# Designing a minibinder against a TetR family regulator

The target is a TetR family transcriptional regulator from Bacteroidota.

Target sequence: MARAKSFEQSEILVKAMELFWRKGYHATSVQDLVGHLGINRASLYHAFNGKEDLFFQAFDNYRKINKSVIMEALYSQPNTKDGIRNLFEAALKERQDRKGCFSVNLTAALMPGDERLQEALRDNQKAFEKIFFDYLKSGEVMGEFPRGKDLRAIASLLYTLYNGVQVISKIETAPSRQLAAVEQVLEFLEVE

The site follows the target helix bearing Ile65, Glu72 and Tyr75 into the loop at Pro78. Target Phe7 and Trp21 lie toward one end, and Asp134, Met142 and Glu144 toward the other. The binder is a 64-residue miniprotein that meets this surface with two helices.

Starting binder: SKDKISLILSVDLELFEKIILELKEARSKVKDKESYEKEAKKILKDNKEELKKALKIIKKIFGN

Every structure and binding effect described here is computed rather than measured. All substitutions are in the binder, and each trial is compared with the working design, the best so far.

## Trial 1: glycine in place of Ser6, tyrosine in place of Ser10

In the binder's first helix, Ser6 rests against target Phe7, while Ser10 has no steady partner. The variant is predicted to associate less readily and cannot be placed reliably on the target. Tyrosine may crowd the interface, but the two effects cannot be separated.

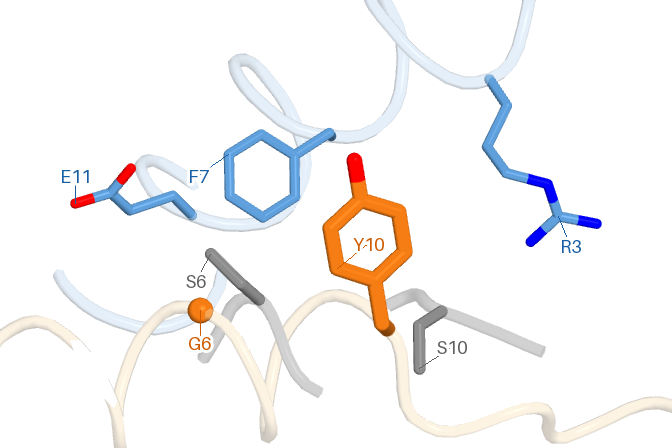
Glycine in place of Ser6 and tyrosine in place of Ser10, with old side chains gray, new ones orange, and target Arg3, Phe7 and Glu11 blue. Only one of the repeated predictions is pictured each time, with dashes for its possible hydrogen bonds; the discussion ignores those that don't recur across predictions.

## Trial 2: leucine in place of Arg27, tryptophan in place of Asn64

Binder Arg27, in the first helix, lies against target Tyr75, Tyr135 and Met142, hydrogen-bonds to Thr80 and Ser138, and pairs with Glu144. The binder's terminal Asn64 makes no lasting contact. Predicted binding deteriorates, and no dependable pose emerges. Leucine cannot supply arginine's polar bonds, a plausible cause, though tryptophan may contribute.

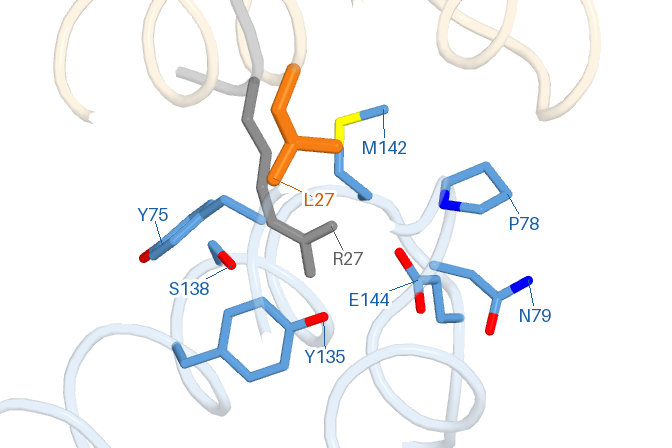
Leucine in place of Arg27, with target Tyr75, Tyr135, Ser138 and Glu144.

## Trial 3: arginine in place of Ala40

Binder Ala40, in the second helix, has no steady contact with the target. This variant is predicted to bind far better. Arginine hydrogen-bonds to the backbone of target Ser76 and lies along Gln77 and Pro78, so its length probably bridges a gap. Elsewhere, binder Lys24 gains a salt bridge to target Asp134. Arg40 joins the working design.

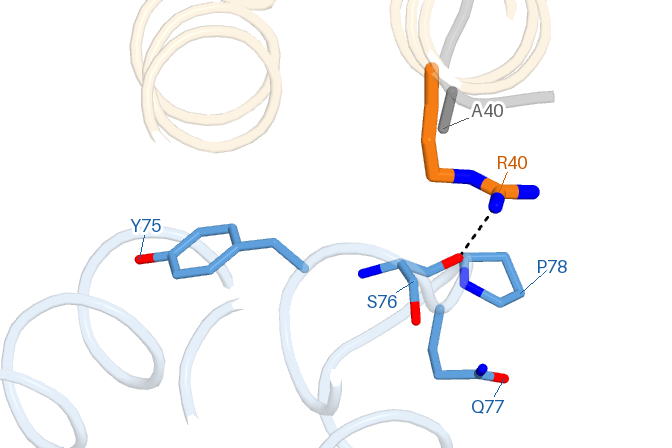
Arginine in place of Ala40, with target Ser76, Gln77 and Pro78.

## Trial 4: tyrosines in place of Ile20 and Lys33

Binder Ile20, midway along the first helix, touches target Met71 and Glu72. Binder Lys33, early in the second, touches target Glu144. Once both substitutions are made, the modelled interaction is severely undermined. Binder Tyr20 additionally reaches target Tyr75 and Ser76, while binder Tyr33 meets target Pro78. Broader contact need not mean better fit, and the added bulk may disturb how the helices sit.

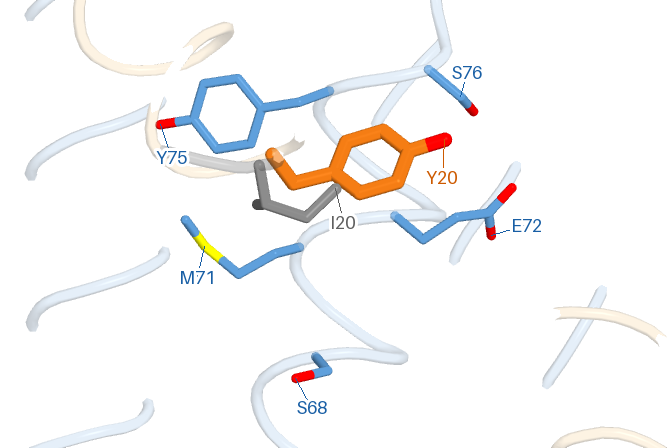
Tyrosine in place of Ile20, with target Met71, Glu72, Tyr75 and Ser76.

## Trial 5: glutamate in place of Leu7

Binder Leu7, early in the first helix, leans on target Phe7. After the substitution, the binder is expected to bind much as before. Glutamate finds no steady partner, suggesting that the contact is dispensable. The working design keeps leucine.

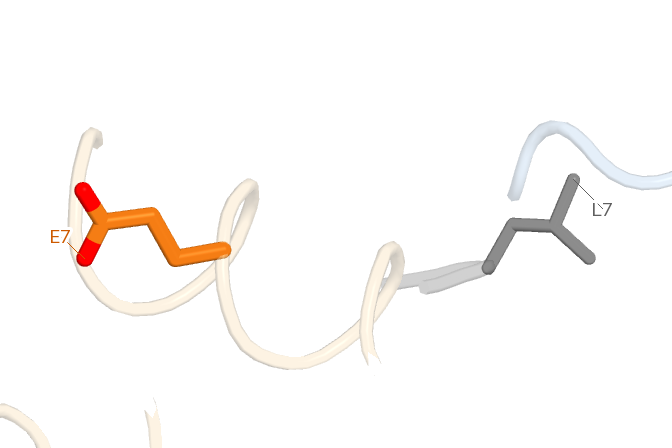
Glutamate in place of Leu7, with the old binder overlaid on the new pose and no target residue close enough to draw.

## Trial 6: serine in place of Phe16

Binder Phe16, in the first helix, covers target Ser68 and Glu72. The variant is predicted to associate far less readily. Serine only grazes target Ser68, and the binder shifts. The ring probably provides a broad surface that seats one helix against the other.

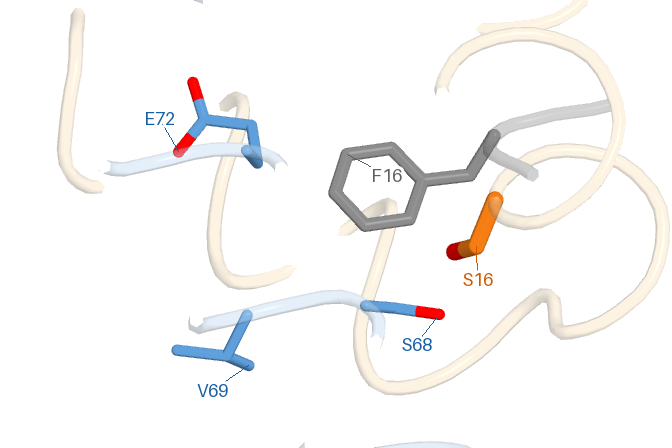
Serine in place of Phe16, with target Ser68, Val69 and Glu72.

## Trial 7: arginine in place of Phe16

The same ring over target Ser68 and Glu72 now gives way to a long, charged chain. Computed binding deteriorates sharply. Arginine touches Ser68 and forms a salt bridge with Glu72, but binder Lys24 and Arg27 lose theirs. A new charge pair apparently cannot replace a flat ring here.

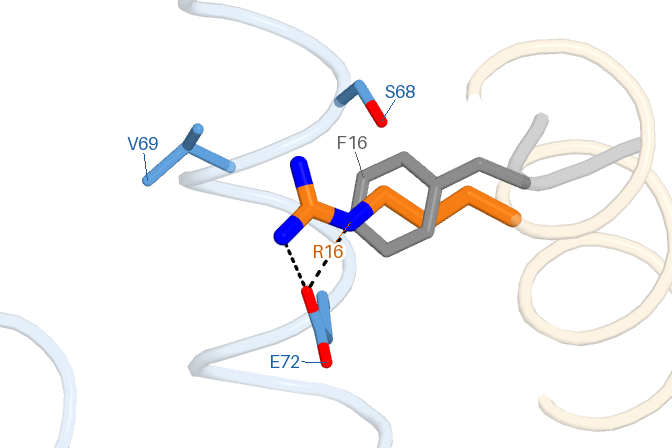
Arginine in place of Phe16, with target Ser68, Val69 and Glu72.

## Trial 8: alanine in place of Leu23, methionine in place of Ile58

The binder's first helix sets Leu23 against target Tyr75, and its second sets Ile58 against target Ile65 and Val69. This variant is predicted to bind far worse, with no trustworthy pose. Shrinking one hydrophobic side chain or reshaping the other could each spoil the fit.

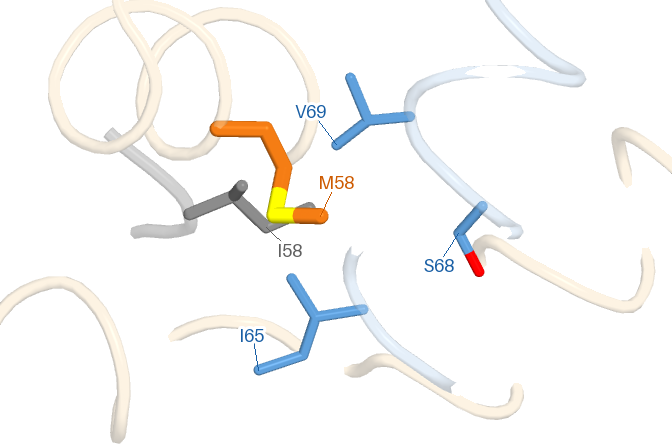
Methionine in place of Ile58, with target Ile65, Ser68 and Val69.

## Trial 9: isoleucine in place of Arg40

Binder Arg40 bonds to the backbone of target Ser76 and contacts Gln77 and Pro78. Once it is replaced, the predicted interaction is undermined. Isoleucine keeps the loop contacts but loses the hydrogen bond. Its shorter, beta-branched side chain may suit both the gap and the helix less well.

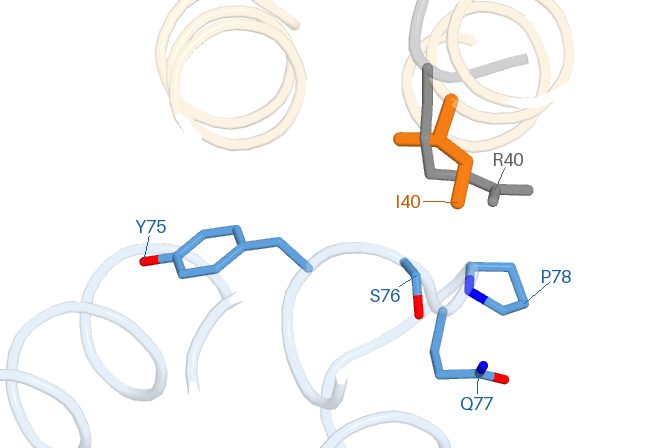
Isoleucine in place of Arg40, with target Ser76, Gln77 and Pro78.

## Trial 10: glycine in place of Ser6, serine in place of Lys33

Binder Ser6 and Lys33 touch target Phe7 and Glu144, respectively. After these substitutions, the binder is expected to bind tighter. Glycine only brushes Phe7, while the new serine hydrogen-bonds to Glu144, and binder Tyr36 gains a bond to the backbone of target Tyr75. These bonds may explain the gain, though neither substitution is tested alone. Both enter the working design.

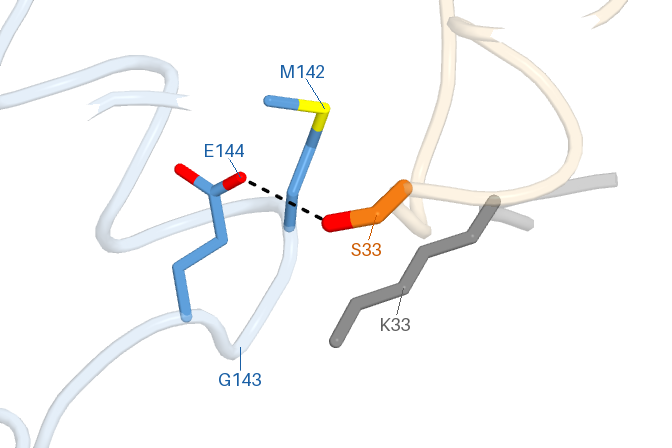
Serine in place of Lys33, with target Met142, Gly143 and Glu144.

## Trial 11: serine in place of Asp32

Asp32, in the loop between the binder's helices, skims target Met142. The variant is predicted to associate about as readily as the working design. Serine's contact is equally faint, so this side chain probably contributes little. Aspartate stays.

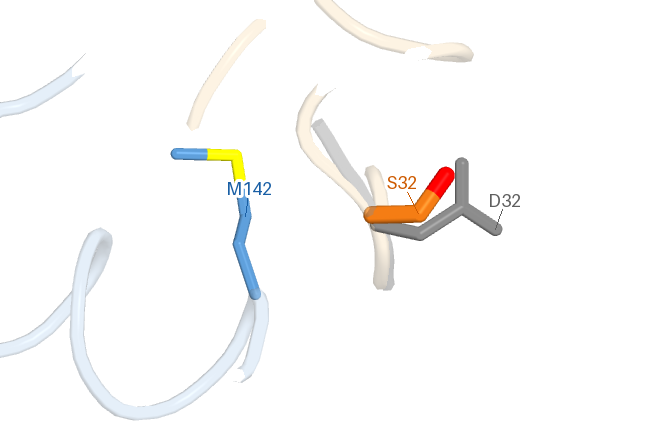
Serine in place of Asp32, with target Met142.

## Trial 12: glutamate in place of Lys24, alanine in place of Asp32

Binder Lys24, in the first helix, lies across target Met71 and Tyr75 and pairs with Asp134, close to Lys130. Binder Asp32 grazes target Met142. Modelled binding deteriorates greatly. Glutamate keeps the packing without the salt bridge, alanine makes no steady contact, and binder Ser33 loses its hydrogen bond. Repulsion from target Asp134 is a likely cause, although alanine may share responsibility.

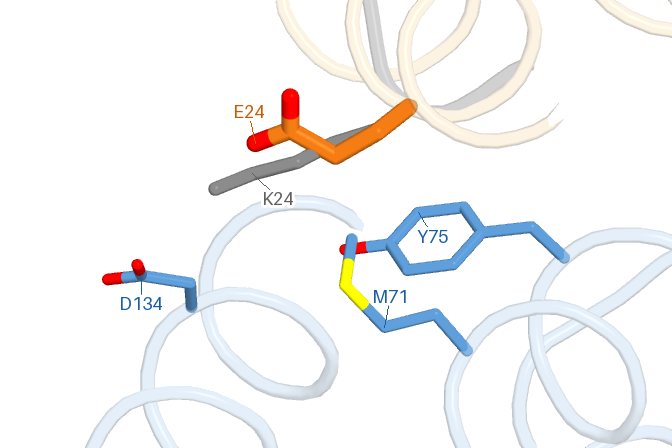
Glutamate in place of Lys24, with target Met71, Tyr75 and Asp134.

## Trial 13: glutamate in place of Leu7, serine in place of Asp32

Binder Leu7 and Asp32 lightly touch target Phe7 and Met142, respectively. This variant is predicted to bind about the same. Glutamate now rests on Phe7, and serine still skims Met142. Both positions appear peripheral, and neither substitution is kept.

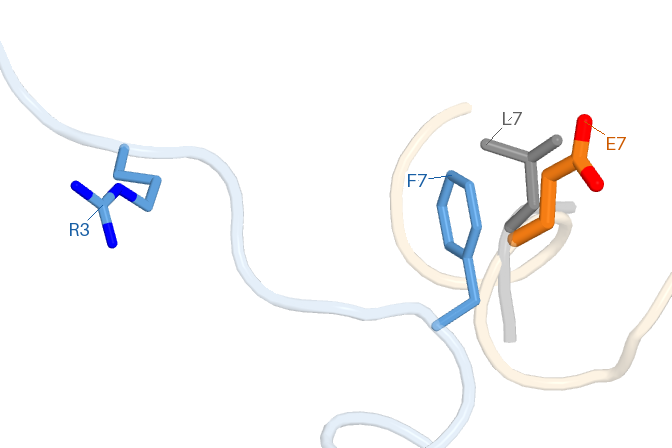
Glutamate in place of Leu7, with target Arg3 and Phe7.

## Trial 14: methionines in place of Arg40 and Phe62

Binder Arg40 spans target Ser76 to Pro78. Binder Phe62, late in the second helix, nestles among target Met17, Trp21, Tyr62, Ile65 and Asn66. Once both are replaced, the computed interaction is roughly preserved. The methionines retain most of the packing, although contact with target Met17 and hydrogen bonds to Ser76 and Lys99 disappear. Reach and nonpolar surface may matter more than those bonds. The working design is unchanged.

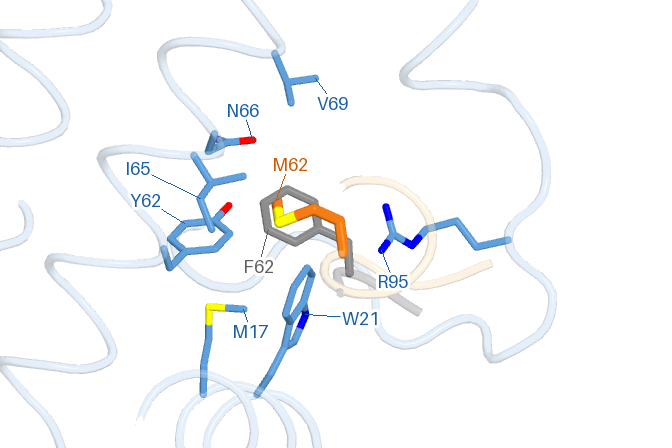
Methionine in place of binder Phe62, with target Met17, Trp21, Tyr62 and Ile65.

## Trial 15: tyrosine in place of Ser33, asparagine in place of Lys60

Binder Ser33 hydrogen-bonds to target Glu144, while binder Lys60, far along the same helix, just reaches target Glu18. After these substitutions, the binder is expected to bind more loosely. Tyrosine bonds instead to the backbone of target Pro78, asparagine has no steady partner, and binder Tyr36 loses its hydrogen bond. The large ring may unsettle this corner, but its effect is not isolated.

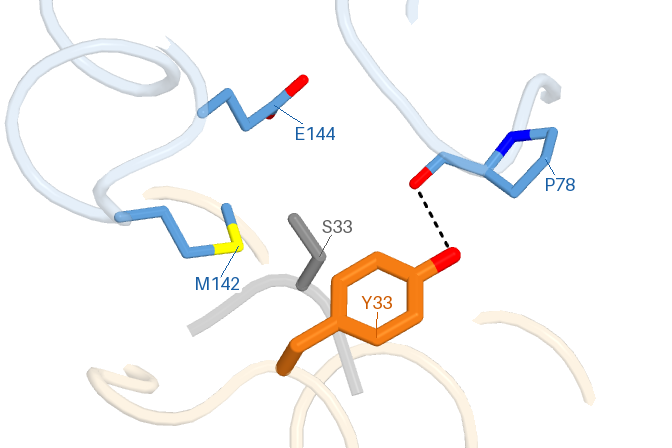
Tyrosine in place of Ser33, with target Pro78, Met142 and Glu144.

## Trial 16: histidine in place of Phe16, asparagine in place of Glu17

Binder Phe16 covers target Ser68, Val69 and Glu72, and binder Glu17 brushes target Lys64 and Ser68. The variant is predicted to associate about as readily as the working design. Histidine lies against Ser68 and hydrogen-bonds to Glu72, while asparagine bonds to Ser68. Retaining a flat ring probably preserves the fit, perhaps with help from asparagine. Neither is carried forward.

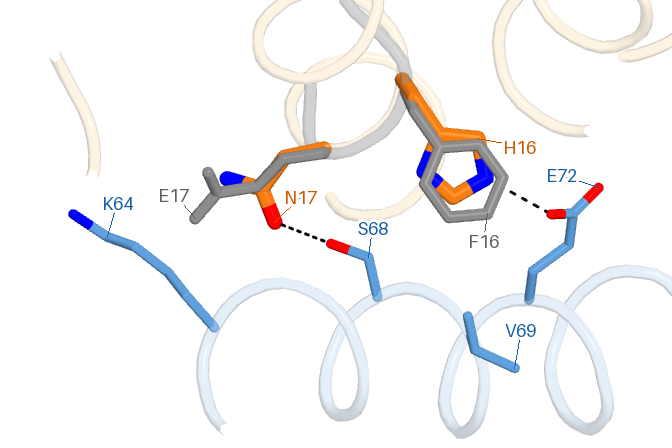
Histidine in place of Phe16 and asparagine in place of Glu17, with target Lys64, Ser68, Val69 and Glu72.

## Trial 17: glutamate in place of Arg27, methionine in place of Phe62

Binder Arg27 hydrogen-bonds to target Thr80, Ser138 and the Tyr135 backbone, while binder Phe62 occupies the patch around target Trp21. Predicted binding deteriorates steeply, leaving the pose uncertain. Because the methionine is tolerated in trial 14, suspicion falls on glutamate, which reverses the charge and cannot donate arginine's hydrogen bonds.

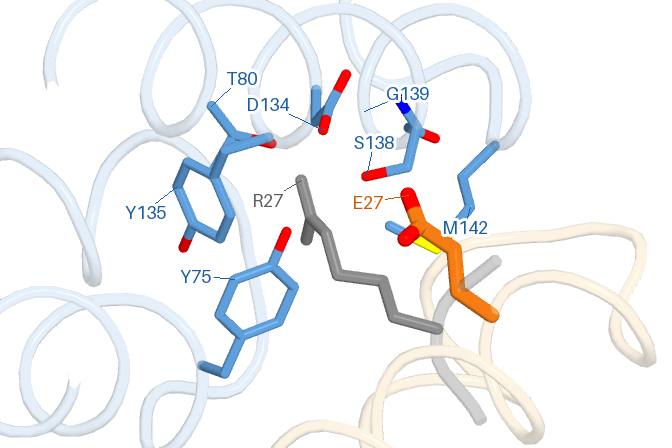
Glutamate in place of Arg27, overlaid on the earlier design's pose, with target Tyr75, Thr80, Tyr135 and Ser138.

## The final design

The best design comes from trial 10, with glycine in place of Ser6, serine in place of Lys33 and arginine in place of Ala40. It is predicted to bind far better than the start, through a confidently modelled interface.

Final binder: SKDKIGLILSVDLELFEKIILELKEARSKVKDSESYEKERKKILKDNKEELKKALKIIKKIFGN

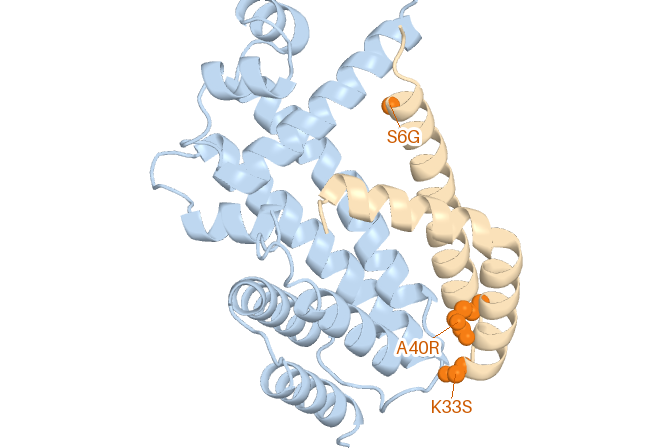
The final complex, with the target pale blue, the binder pale orange and side chains that differ from the start as orange spheres.

## What this target wants from a binder

Along the target helix at the center of the site, the predictions favor a flat ring at binder position 16. The best design adds aliphatic side chains at 20, 23 and 58 and a large nonpolar one at 62, though these are tested only in paired substitutions.

Toward the target's Pro78 loop, the clearest gain comes from arginine at binder position 40, where long, flexible methionine also appears acceptable. Paired trials support arginine at 27, lysine at 24 facing target Asp134, and a small hydrogen-bonding residue at 33 facing target Glu144. Binder positions 7 and 32 tolerate some change.

The predictions favor avoiding serine or arginine at binder position 16 and alanine or isoleucine at 40. Less certainly, they argue against negative charge at 24 or 27 and bulky tyrosine at 10, 20 or 33.